# Editing a minibinder against methylmalonyl-CoA epimerase

The target is a bacterial methylmalonyl-CoA epimerase.

Target sequence: MVKKVDHIAIAVKDIEQATTFYKQLGLDVSAVEEVPDQKVRVAFIPIGETHIELVEPMSKDSPISAFLEKRGEGLHHICLETDQIDHTVEHLQEQGVRMIDKSPRTGSRQTRIAFVHPKANAGVLTELVEHPDDKQSH

Starting binder: GDDYDDLFSDEEKEELRAIAQYALDYYKKNHPDYYKDFVENGGSSRGKINAIFFVINFLEDNYDLDDDDFDYVIEVFLDLLAEEAAEERRNQ

Modelled complex:
């Protein structure tokens, strides 16, 4: 079932300013990376087995700019890791949880993903992810 | 699917589908590079998240929908996006 938080994404207006808090906590912050096809800049902050992702728009037509204008800086989405995504999605549907995805789809790097409707979680878009299990492939 | 048969008449579904189609036409016109990701690859994880936020914002900005109408339009929008992107890929 759900094992851990995979990541927490935070929409920010100024990524360099936003990293200051995490550096003051003594955390490592990755170099800022550009994702031009999504019109965002990102930085990652590893914390144990999870990470925080800071996301800044590169232009005003980025979806992140629209988010910031409507909701301000803050929590953009969360991602939770499950080792059994088919079962997790089926179980949520049986419980009457509103889903965007009624079955998992392919994600990045051979992951499987599904989205939970924001109204199911206090307005927070929730991503479920299952990573490939390479530990037992022998 | 028609988990929505109890909520909407056929006429209501057609009206809400027209809203979803208008949102998708706007998406394709104003964000062609995001749409291209769906055509080529079925959409990246970031692309899917962005499409979800786009349609939520689009509906909030342009319509006064109750929660059931709102949720139905989002589902139809995402279905139309996937369907039209797949059709376009087959025609290339």
């Amino acid at each position: 079932m759900v094992k851990k938080v995979d990541h927490i994404a935070i929409a920010v207006k100024d990524i360099e300013q936003a990293t200051t808090f995490y550096k003051q906590l003594g955390l490592d912050v990755s170099a800022v990376e550009e994702v031009p096809d999504q019109k965002v800049r990102v930085a990652f902050i590893p914390i144990g087995e999870t990470h925080i992702e800071l996301v800044e728009p590169m232009s005003k037509d980025s979806p992140i700019s629209a988010f910031l204008e409507k909701r301000g800086e803050g929590l953009h989405h969360i991602c939770l890791e499950t080792d059994q995504i088919d079962h997790t999605v089926e179980h949520l549907q049986e419980q009457g949880v509103r889903m965007i995805d009624k079955s998992p789809r392919t994600g990045s790097r051979q992951t499987r993903i599904a989205f939970v409707h924001p109204k199911a979680n206090a307005g927070v878009l929730t991503e479920l992810v299952e990573h490939p299990d390479d530990k037992q492939s022998h | 699917g028609d988990d929505y048969d109890d909520l909407f008449s056929d006429e209501e579904k057609e009206e809400l589908r027209a809203i979803a189609q208008y949102a998708l036409d706007y998406y394709k016109k104003n964000h062609p590079d995001y749409y291209k990701d769906f055509v080529e690859n079925g959409g990246s994880s970031r692309g899917k998240i962005n499409a979800i936020f786009f349609v939520i914002n689009f509906l909030e900005d342009n319509y006064d929908l109750d929660d059931d109408d709102f949720d139905y339009v989002i589902e139809v929008f995402l279905d139309l996006l996937a369907e039209e992107a797949a059709e376009e890929r087959r025609n290339q």

All structures and outcomes here are computed predictions, not laboratory measurements.

## Variant 1

Q: How does the binder edit N57->D compare with the starting design?

A: It is superior by the score and becomes the running best. In helix 4, N57 only grazes target A66, F67 and K70. Aspartate rests against K70 and forms a salt bridge with target R71, so a negative charge probably suits this basic patch. Contacts also shift elsewhere, with binder D79 gaining a salt bridge to target R105.

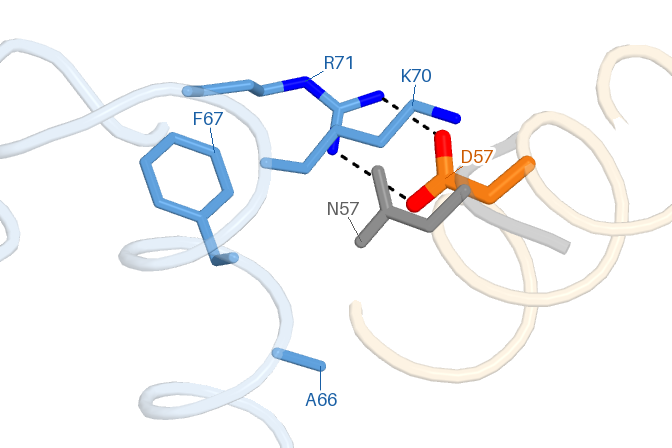
N57->D near target F67, K70 and R71, with the old side chain gray, the new one orange and target residues blue. The close-ups each come from a single predicted structure, whose polar contacts are dashed; the discussion ignores those that don't recur across predictions.

## Variant 2

Q: What does G43->P do?

A: The score is essentially unchanged, so the running best stays. This binder loop glycine has no stable contact, and proline merely brushes target T106, G107 and S108. The loop appears to tolerate a more rigid residue.

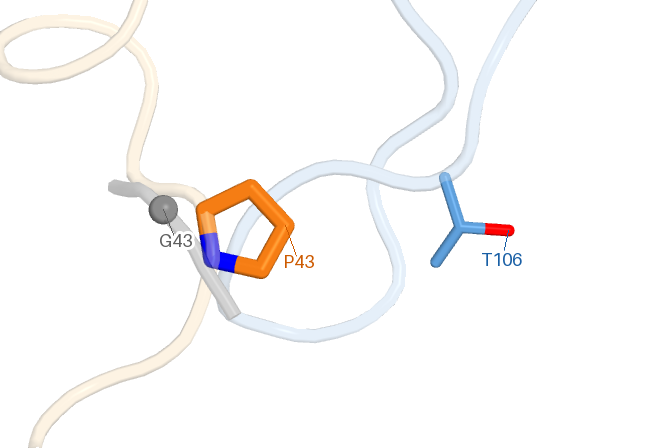
G43->P beside target T106.

## Variant 3

Q: How does D37->E/K48->P/D57->E fare?

A: It is far inferior by the score and is dropped. In helix 4, proline keeps K48's contact with target F115 but loses its hydrogen bond to the target T106 backbone. Binder E37, in helix 3, trades a hydrogen bond to target Q38 for packing, while E57 keeps the bridge to target R71. Proline can disrupt a helix, making it a plausible but unproven culprit.

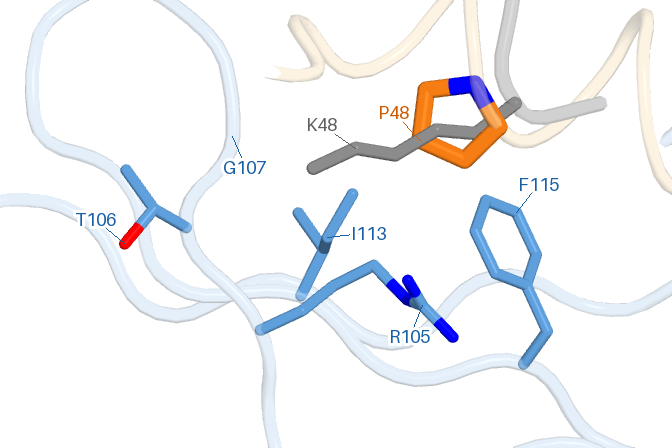
K48->P near target R105, T106 and F115.

## Variant 4

Q: What follows from D33->E/I56->V/E75->K?

A: By the score this variant is inferior, and it is set aside. Binder E33 preserves the salt bridge to target K39. In helix 4, the shorter valine loses I56's packing against target P118. In helix 5, E75 only skims target K102, and lysine finds no lasting partner. Lost packing or a positive charge near a basic surface could each contribute.

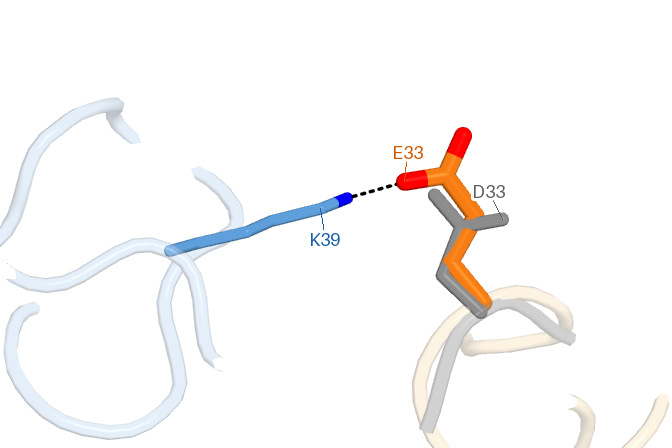
D33->E beside target K39.

## Variant 5

Q: How does K48->Y/D71->N/L78->R compare?

A: It is far inferior by the score, and no edit is kept. Tyrosine still meets target F115 but lacks K48's backbone hydrogen bond. In helix 5, N71 exchanges a salt bridge with target R98 for a hydrogen bond to target H117. Binder R78 reaches target I100, F115 and D101, but puts its charge close to target R105. That repulsion and the lost bridge may outweigh the added contacts.

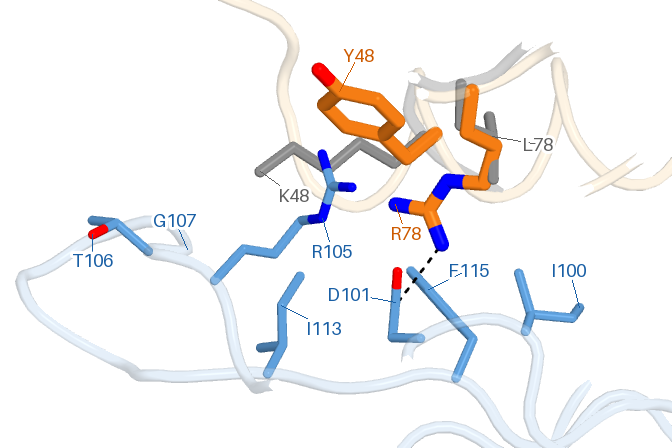
K48->Y/L78->R near target I100, D101, R105 and F115.

## Variant 6

Q: What is the effect of G1->S?

A: The score stays about level, and the running best stands. Neither residue at the binder's N-terminus holds a contact with the target, which fits the lack of effect.

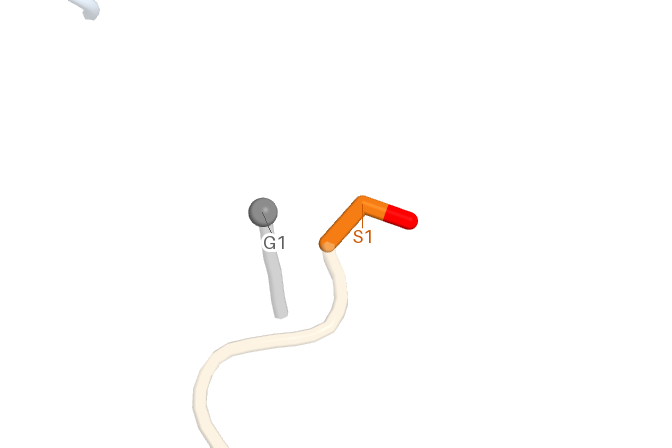
G1->S, with the old binder overlaid on the new pose and no target residue near enough to draw.

## Variant 7

Q: How does D71->V fare?

A: It is inferior by the score and is discarded. Valine lies against target R98 and H117 but cannot form aspartate's salt bridge with R98. Binder D67 gains a bridge to target K119, apparently without making up the loss. This single edit suggests that the negative charge at binder position 71 matters.

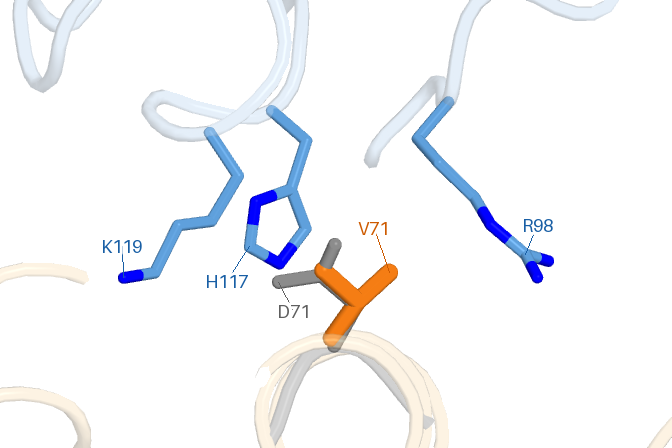
D71->V near target R98, H117 and K119, with the old binder overlaid on the new pose.

## Variant 8

Q: What comes of K48->L/D79->N/A82->V?

A: This combination is superior by the score, and all three edits enter the running best. Leucine gives up the hydrogen bond to the target T106 backbone and packs against target R105 and F115. In helix 5, N79 replaces a salt bridge to R105 with a hydrogen bond, and V82 grazes R105 where alanine had no stable contact. Binder S45 gains a hydrogen bond to target E127.

Leucine may suit this partly nonpolar, partly basic surface, though its share is unknown. The lost backbone bond seems a poor explanation for variants 3 and 5, since it disappears here too.

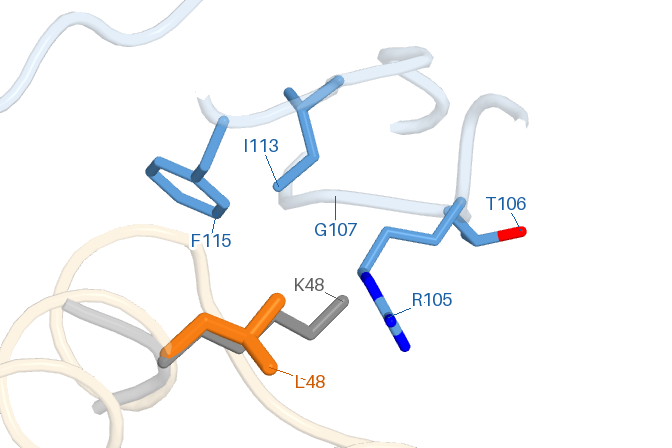
K48->L near target R105, T106 and F115.

## Variant 9

Q: How does Y4->Q/I49->Y/I52->D compare?

A: It is far inferior by the score and is dropped. No reliable binding pose is predicted, so the new contacts are unknown. In the running best, Y4 in helix 1 leans on target K102. Binder I49 and I52, in helix 4, share target F115 and L125, also reaching H77 and I100 respectively. A bulky ring and a charge probably fit this hydrophobic patch poorly, but the edits are not separated.

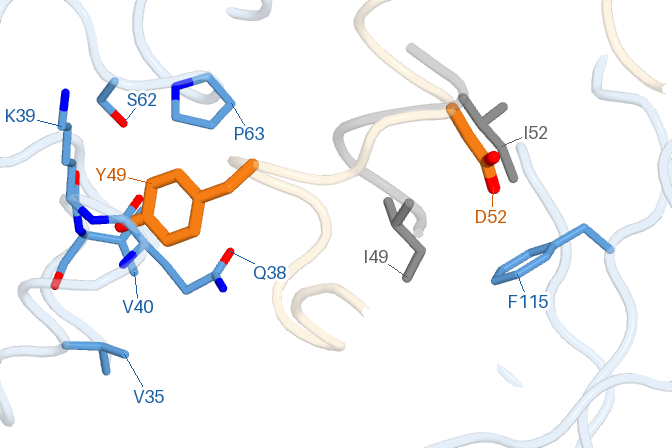
I49->Y/I52->D overlaid on the earlier design's pose, near target Q38, V40, P63 and F115.

## Variant 10

Q: What does L78->A do?

A: The result is far inferior by the score, so leucine stays. Binder L78 only lightly touches target I100 and R105, and alanine keeps just the R105 contact. So small a change does not explain the drop. Leucine may support the binder's fold or the edge of the interface, which would also fit the outcome with arginine in variant 5.

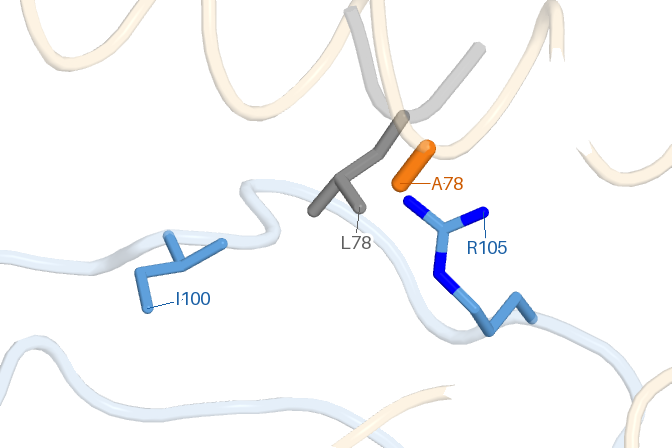
L78->A near target I100 and R105.

## Variant 11

Q: How does D3->Y/Y34->L/D37->A fare?

A: Superior by the score, it becomes the running best. In helix 1, Y3 packs against target K102, which aspartate only skimmed. In helix 3, L34 loses tyrosine's hydrogen bond to the target D61 backbone but packs on target Q38 as well as P63. Binder D37 had hydrogen-bonded to Q38 while sitting near the target's own D37; alanine packs there without the like charge. Added packing and reduced repulsion may both help.

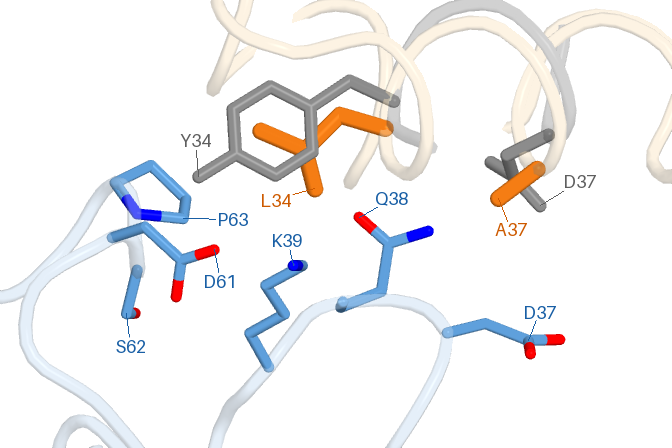
Y34->L/D37->A near target D37, Q38, D61 and P63.

## Variant 12

Q: What follows from G1->S/E40->R/E75->L?

A: The score marks it as superior, and all three edits are carried forward. Binder E40, in helix 3, has no stable partner, whereas arginine forms a salt bridge with target D37. Like the glutamate before it, L75 touches the target only lightly, now at I100, D101 and R105. Neighboring binder I74 gains packing on I100. S1 makes no contact and had little effect alone, so the gain likely comes from R40, L75 or both.

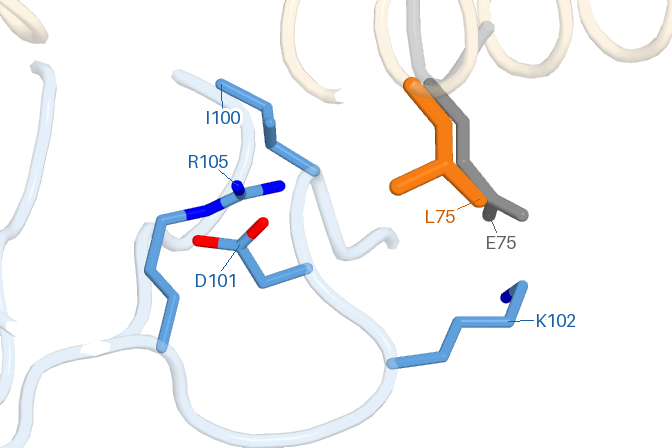
E75->L near target I100, D101, K102 and R105.

## Variant 13

Q: What is the effect of A18->G/K36->Q/G43->P?

A: It is comparable by the score, and the running best is retained. Binder positions 18 and 36, in helices 2 and 3, have no stable target contact before or after. P43 again just brushes target T106 to S108, leaving the interface much as it was.

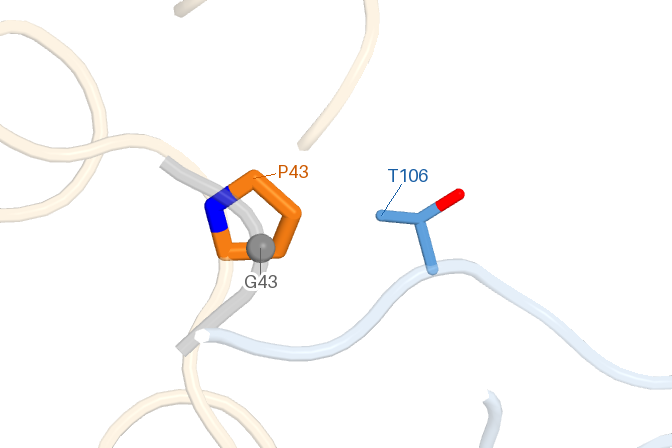
G43->P next to target T106.

## Variant 14

Q: How does Y3->D/K36->E/F53->D compare?

A: By the score it is far inferior, and it is dropped. In helix 4, F53 nestles against target F67, R71, H76 and L125; aspartate offers only a hydrogen bond to H76. Binder D57 also loses its bridge to R71. D3 gives up tyrosine's packing on target K102, and position 36 remains out of contact. Replacing the well-packed ring with a charge is the likeliest cause, although it is not tested alone.

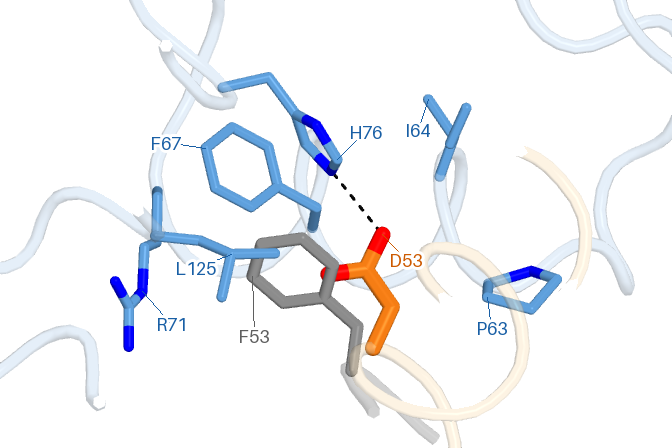
F53->D among target F67, R71, H76 and L125.

## Variant 15

Q: What comes of A37->T/N50->F/D61->W?

A: The score hardly moves, so these edits are not kept. Binder T37 adds a hydrogen bond to the target D37 backbone. In helix 4, F50 extends asparagine's contact with target P63 to Q38, I64 and H76, while W61 loses aspartate's salt bridge to target K70. The gains and the loss may cancel, or each may matter little.

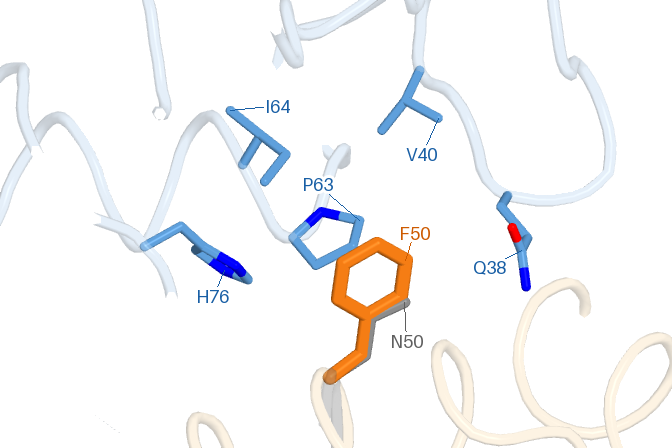
N50->F near target Q38, P63, I64 and H76.

## Variant 16

Q: How does Y3->L/A37->K/D57->A fare?

A: It is far inferior by the score and is set aside. Alanine still touches target K70 but loses D57's salt bridges to K70 and R71. Binder L3 only grazes target Q93 and K102, in place of tyrosine's firmer packing. Binder K37 gains a bridge to target D37. Variant 1 points to the lost charge at position 57, though the other edits may contribute.

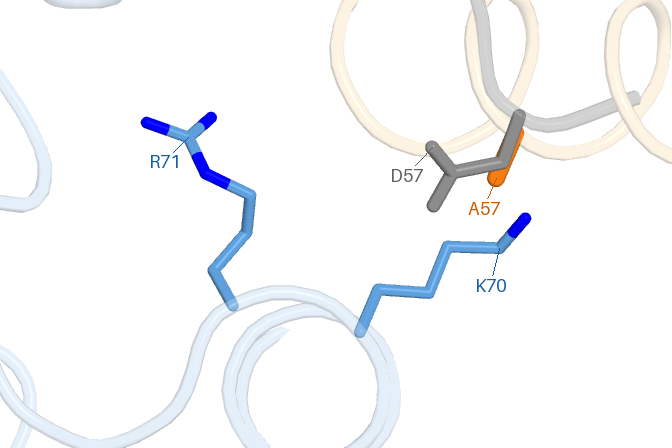
D57->A facing target K70 and R71.

## Variant 17

Q: What does N41->K/G43->P/R46->S do?

A: It is about even by the score, leaving the running best in place. In helix 4, R46 hydrogen-bonds to target Q38 and forms a salt bridge with target E53; serine only brushes Q38. In helix 3, K41 turns a faint contact with target D37 into a salt bridge, and P43 stays peripheral. The new bridge may offset the lost one, or R46 may matter less than its contacts suggest.

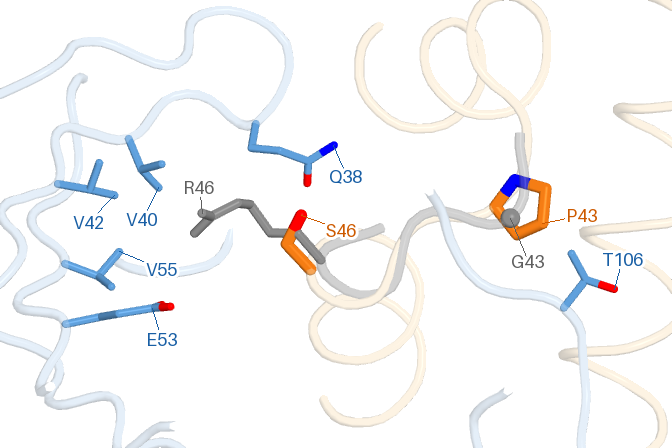
R46->S/G43->P near target Q38, E53 and T106.

## What this target wants from a binder

The overall best is variant 12, which also carries the edits of variants 1, 8 and 11 and is far superior to the start by the score, with a confidently predicted interface.

Final binder: SDYYDDLFSDEEKEELRAIAQYALDYYKKNHPDLYKAFVRNGGSSRGLINAIFFVIDFLEDNYDLDDDDFDYVILVFLNLLVEEAAEERRNQ

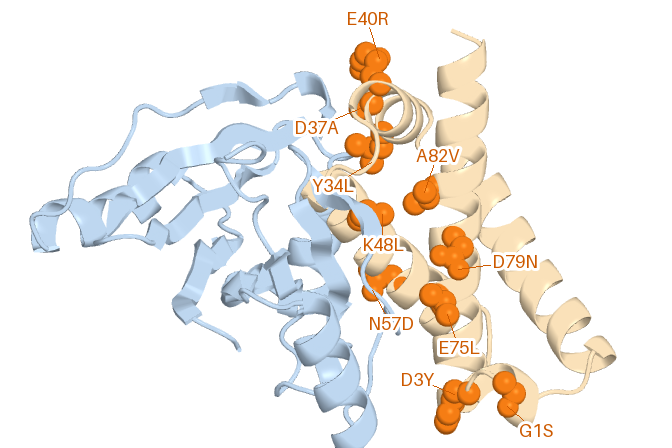
The final complex, with the target pale blue, the binder pale orange and side chains that differ from the start as orange spheres.

The predictions favor a hydrophobic face on binder helix 4. L48, I49, I52 and F53 together cover target F115, L125, I100, F67, H76 and H77, while binder I56 meets target P118. In helix 5 they favor keeping L78, despite its sparse contacts.

Around that core, they favor aspartate at binder position 57, facing target K70 and R71, and at 71, facing target R98. Both are supported by single edits. Evidence from combined edits also favors binder Y3 against target K102, L34 against target Q38 and P63, and A37 and R40 near the acidic target D37. Binder positions 1 and 43 appear tolerant.

The predictions argue against removing the charge at binder position 57 or 71 and against shrinking L78. With less certainty about individual edits, they also disfavor aspartate at 52 or 53, tyrosine at 48 or 49, proline at 48, and positive charge at 75 or 78.